Engineer: The target is an HMA domain-containing protein from Eikenella, possibly a single domain of it: MPQMLIQVSGMKNKTDGDRLVLKGETVAGVRMVNANHDDGRVVITHGDGFDLEAFKAALSAEGFTVA

The starting design is a 79-residue minibinder: SFFDDARRELERYEREFERLARDFADSDDEFVQLDISNMANKIRRLKRKLEQRDPEAYREFQKVIEQLKDLIAILRELQ

Modelled complex:
Amino acid sequence: MPQMLIQVSGMKNKTDGDRLVLKGETVAGVRMVNANHDDGRVVITHGDGFDLEAFKAALSAEGFTVA
Amino acid sequence: SFFDDARRELERYEREFERLARDFADSDDEFVQLDISNMANKIRRLKRKLEQRDPEAYREFQKVIEQLKDLIAILRELQ
């Protein structure tokens, strides 16, 4: 099951991390999102139909920036 | 009841998850460490909701159990 590690800025606390996870998990093809708000690392577990650009757009709508 | 059945199912998968996670306690793999810590938090929150018979558990249980099964499969492959 494929996983991708990305760097994200804009998470200031655990609440931001939880918000990122909830939004990211609405994106098509995403099975699970896990985030570390302290260092900005995000792991995406995904299947078929995952589109990284759609994921980036969803996070941008919440004020997060994918590096 | 749903709450009792869900708690038993969650606890069954939780036991396997914890057994597997012990093999990765000292891993430097950032994927694994983030996945394990976040899943442990999800399980703790869901167990609390099930114990309290919180109706939010209806929406949350199926998603968390499927994510937990996915993580178990990932950890087995990495052993």

How does it sit on the target?

Analyst: All structures and binding outcomes here are computed, and none is measured. The binder lays its second and third helices mainly against the target's strands. On helix 2, F31 rests on target Q3, M4, L5 and V43, and L34 covers target N34, A35, N36, V42 and V43. Binder D35 and N38 also meet target N34, while E30 pairs with target R41. On helix 3, K63 and Q67 engage target E25, and D70 forms a salt bridge with target R31.

Engineer: What does the binder replacement D5→E do to the strength of the complex?

Analyst: Nothing notable is predicted. This helix 1 position has no lasting contact with the target as either acid, so the extra length has little to act on. The starting design remains the parent sequence, the best so far.

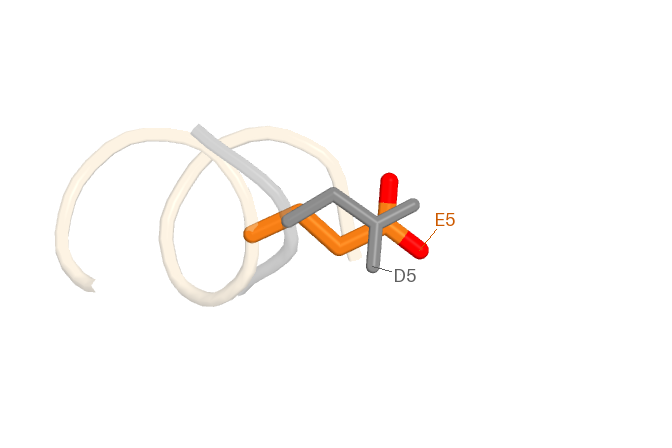
D5→E is shown with the old side chain gray and the new one orange; target residues, blue in close-ups, are too distant to appear here. Dashes in these pictures mark polar contacts in a single prediction; only those that persist from model to model count as bonds in the text.

Engineer: Is binding increased, decreased or unchanged by L71→F?

Analyst: Greatly decreased, in the prediction. Binder L71, on helix 3, only grazes target M32, and with phenylalanine the binder cannot be placed reliably. The rigid ring may crowd the interface or disturb the binder's own helices.

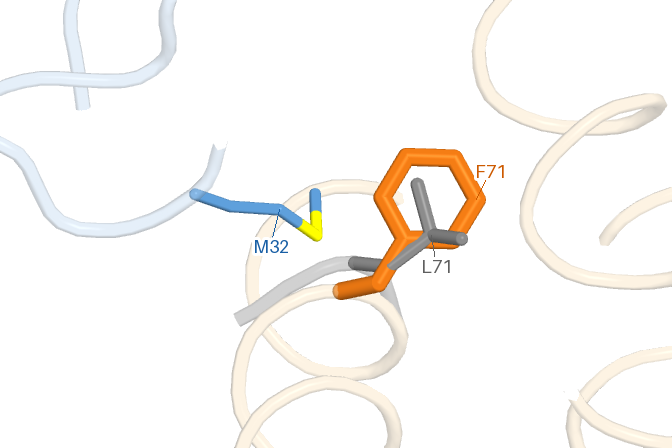
L71→F is shown with target M32.

Engineer: What happens to binding when the binder carries D70→S?

Analyst: It is expected to deteriorate sharply. The aspartate on helix 3 leans on target M1 and pairs with target R31, whereas the mutant has no dependable binding arrangement. Serine is short and uncharged, so losing the salt bridge may contribute.

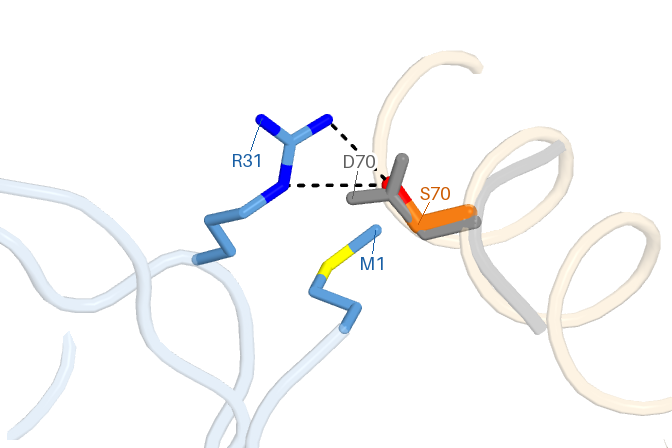
D70→S is shown with target M1 and R31.

Engineer: Give a verdict on I74→F: tighter, looser or the same?

Analyst: Much looser, as modelled. Binder I74, further along helix 3, sits against target Q3. No convincing complex emerges with phenylalanine, perhaps because this spot lacks room for an aromatic ring.

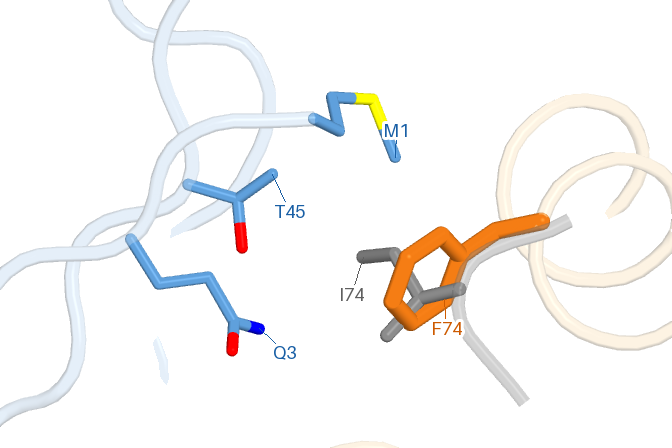
I74→F is shown with target M1, Q3 and T45.

Engineer: How does the D35→Q mutant fare compared with the parent sequence?

Analyst: It is predicted to fare far better, and becomes the parent sequence. On helix 2, aspartate hydrogen-bonds to target Q3 and N34; glutamine keeps the Q3 bond and lies against N34. A longer, neutral amide can both donate and accept hydrogen bonds, and probably costs less to shield from water. The gain comes even though binder L34 loses target V43 and binder K42 loses its salt bridge to target E25.

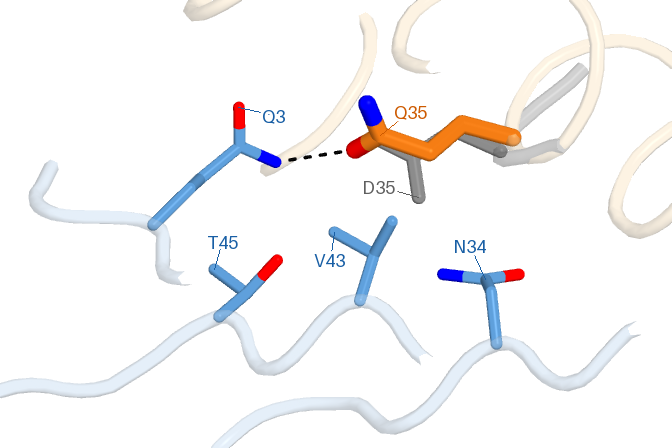
D35→Q is shown with target Q3, N34, V43 and T45.

Engineer: What does D70→E do to the strength of the complex?

Analyst: It weakens the modelled complex severely. Like aspartate, glutamate touches target M1 and forms a salt bridge with target R31, so the contacts do not explain the drop. Keeping the charge is apparently not enough.

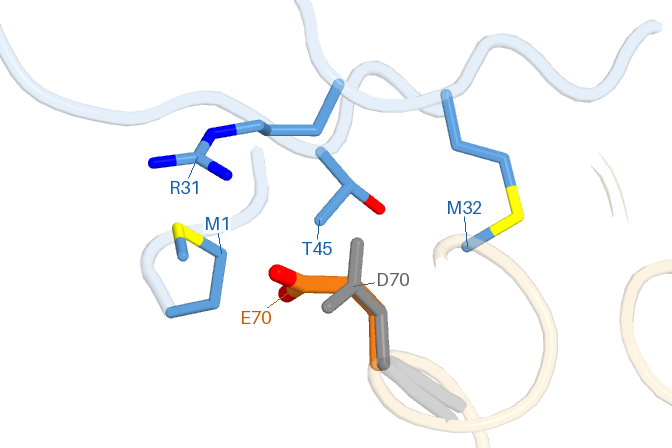
D70→E is shown with target M1, R31, M32 and T45.

Engineer: How would you classify the effect of F31→H on binding?

Analyst: As a large predicted decrease. In the parent sequence, this helix 2 phenylalanine covers target Q3, L5 and V43, while histidine reaches only V43. A polar ring may be a poor match for the greasy patch formed by L5 and V43.

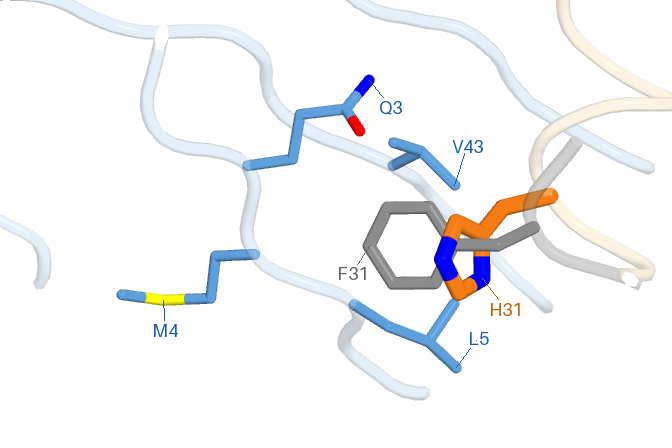
F31→H is shown with target Q3, M4, L5 and V43.

Engineer: What happens to binding with D70→K?

Analyst: Computed binding falls steeply. The parent's aspartate contacts target M1 and R31, but the mutant has no trustworthy placement. Reversing the charge plausibly turns attraction to that arginine into repulsion.

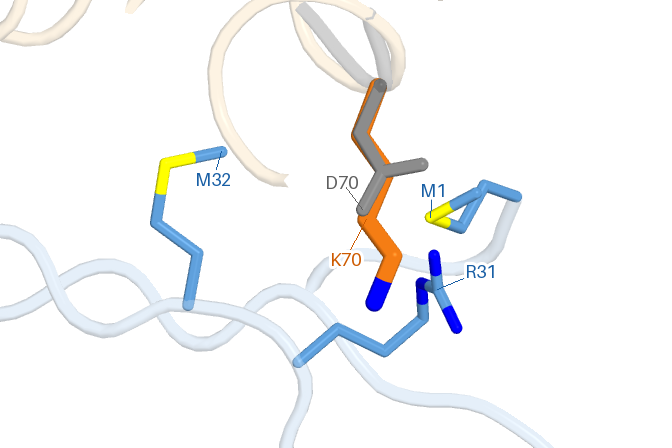
The D70→K mutant is laid onto the parent's pose, with target M1, R31 and M32.

Engineer: Tighter, looser or the same with L34→K?

Analyst: Far looser, by prediction. The helix 2 leucine lies across target N34, A35 and N36, and with lysine the docking becomes uncertain. Although the asparagines are polar, covering them with lysine would probably bury a charge without a partner.

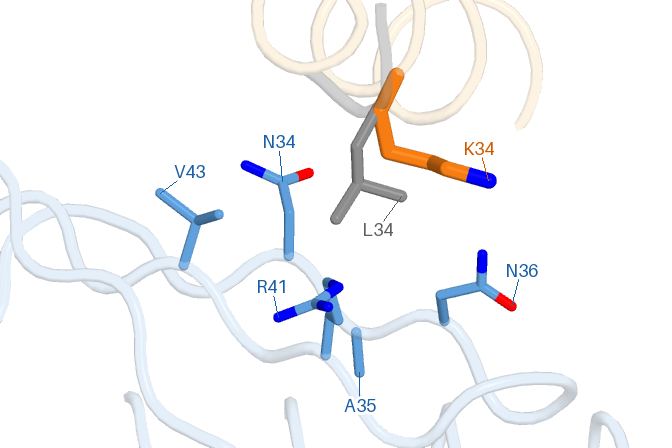
L34→K is shown with target N34, A35, N36, R41 and V43.

Engineer: How does the F31→I mutant fare?

Analyst: Far better in the model, so I31 joins Q35 in the parent sequence. Isoleucine gives up phenylalanine's contact with target Q3 but keeps L5 and V43, and binder Q35 gains hydrogen bonds to target N34 and T45. A compact, branched side chain may let helix 2 settle into a position that suits its neighbours.

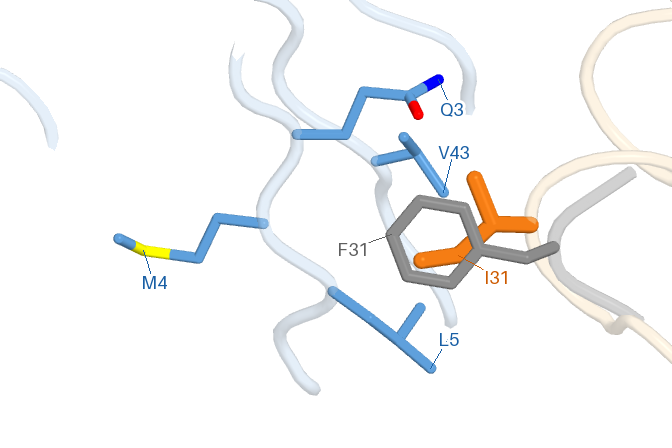
F31→I is shown with target Q3, M4, L5 and V43.

Engineer: What does K63→A do to the complex?

Analyst: It is predicted to weaken it. The helix 3 lysine lies against target E25 and forms a salt bridge with it. Alanine, with neither the reach nor the charge, makes no persistent contact, which likely accounts for the loss.

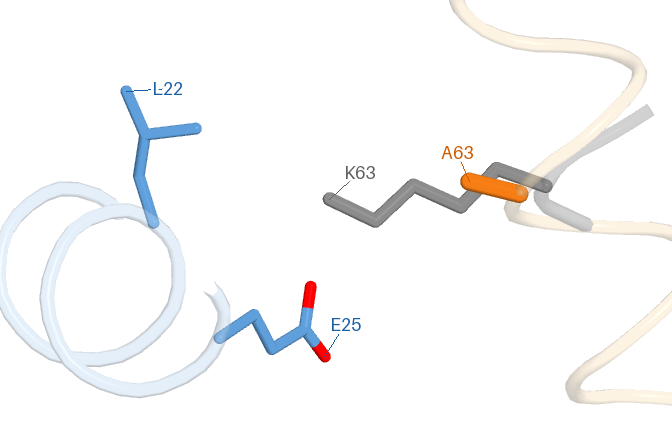
K63→A is shown with target L22 and E25.

Engineer: Does K63→Y increase binding, decrease it or leave it unchanged?

Analyst: It decreases predicted binding greatly. Tyrosine also forfeits the pairing with target E25 and finds no stable contact in its place. The contacts do not show why it does worse than alanine, though its bulk may be hard to accommodate.

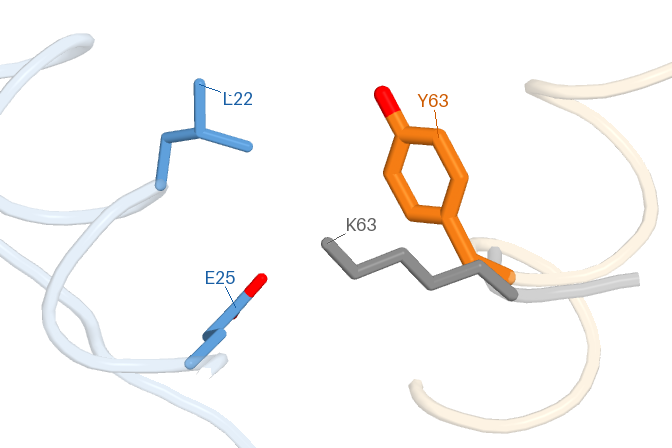
K63→Y is shown with target L22 and E25.

Engineer: What happens when the binder carries I31→T?

Analyst: Binding is expected to stay about level, and the parent sequence keeps isoleucine. Threonine holds target V43 but lets go of L5, and binder Q35 loses its hydrogen bond to target N34. Histidine also touches only V43, so neither polarity nor losing L5 explains its result alone. The small shape that threonine and isoleucine share, branched next to the backbone, may matter more.

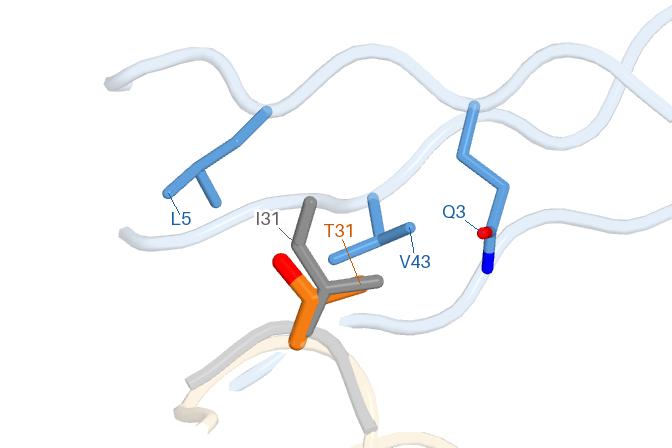
I31→T is shown with target Q3, L5 and V43.

Engineer: What is the verdict on D70→A?

Analyst: Looser, as computed. Alanine still touches target M1 but cannot pair with target R31, while binder K42 regains its salt bridge to target E25. That may soften the loss relative to the other replacements here, although the parent sequence also differs.

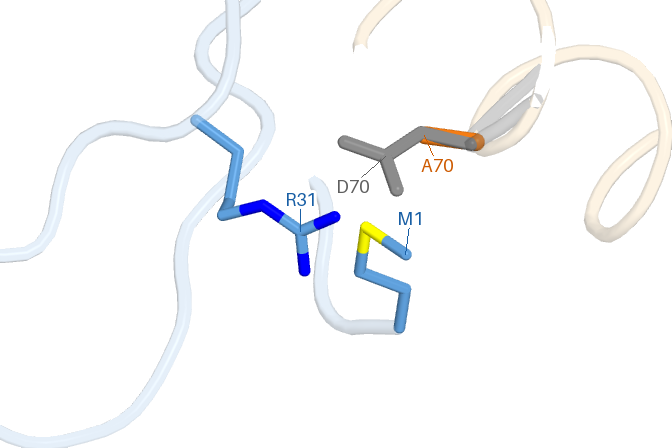
D70→A is shown with target M1 and R31.

Engineer: How does the Q35→R mutant compare with the parent sequence?

Analyst: It fares far worse in the prediction. Glutamine hydrogen-bonds to target Q3, N34 and T45, whereas arginine leaves the complex without a well-defined arrangement. Taken with the aspartate result, this suggests the site prefers a neutral side chain of moderate length.

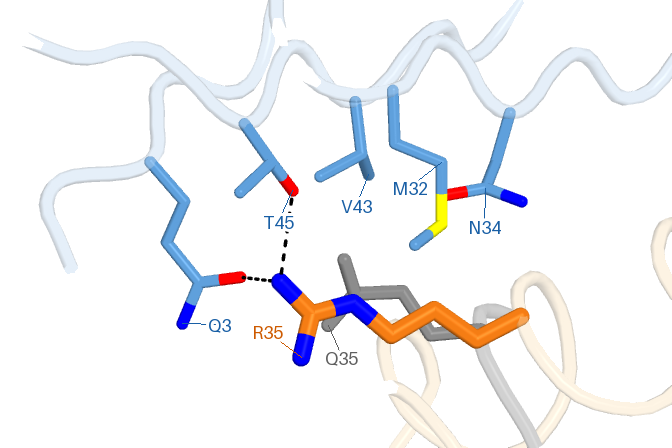
Q35→R is shown with target Q3, M32, N34, V43 and T45.

Engineer: What does N38→G do to the strength of the complex?

Analyst: It strengthens the predicted complex, and the replacement is kept. The helix 2 asparagine presses against target N34 and hydrogen-bonds to it; glycine merely brushes it. Binder Q35 loses its bond to target Q3 and its contacts with target N34, but binder L34 spreads onto target R41, V42 and V43. Removing a side chain may allow closer seating that outweighs both the lost bonds and glycine's usual cost in a helix.

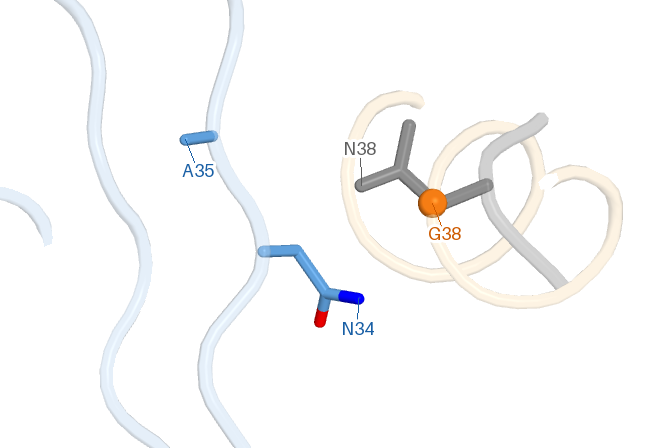
N38→G is shown with target N34 and A35.

Engineer: Which design is best overall?

Analyst: The one carrying F31→I, D35→Q and N38→G: SFFDDARRELERYEREFERLARDFADSDDEIVQLQISGMANKIRRLKRKLEQRDPEAYREFQKVIEQLKDLIAILRELQ

It is predicted to bind far better than the start, and its interface is modelled with confidence.

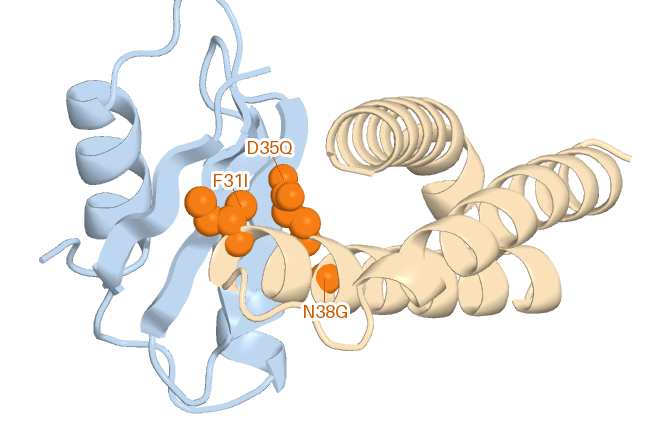
The final complex is shown with the target pale blue, the binder pale orange, and the side chains that differ from the start as orange spheres.

Engineer: What does this target want from a binder?

Analyst: The predictions favor a helix 2 with compact, uncharged side chains against the target's strands. That means isoleucine at binder position 31 over target L5 and V43, with threonine about as good, leucine at 34, glutamine at 35 reaching target T45, and glycine at 38.

Around that centre they favor complementary charges, especially binder K63 for target E25 and binder D70 for target R31, where even glutamate is no substitute. The final model also pairs binder E30, K42 and R45 with target R41, E25 and D18 respectively, and draws hydrogen bonds from binder N41 and Q67, though no mutant tests these positions.

On the binder, the predictions argue against histidine at 31, positive charge at 34 or 35, aromatic rings at 63, 71 or 74, and giving up either K63 or D70.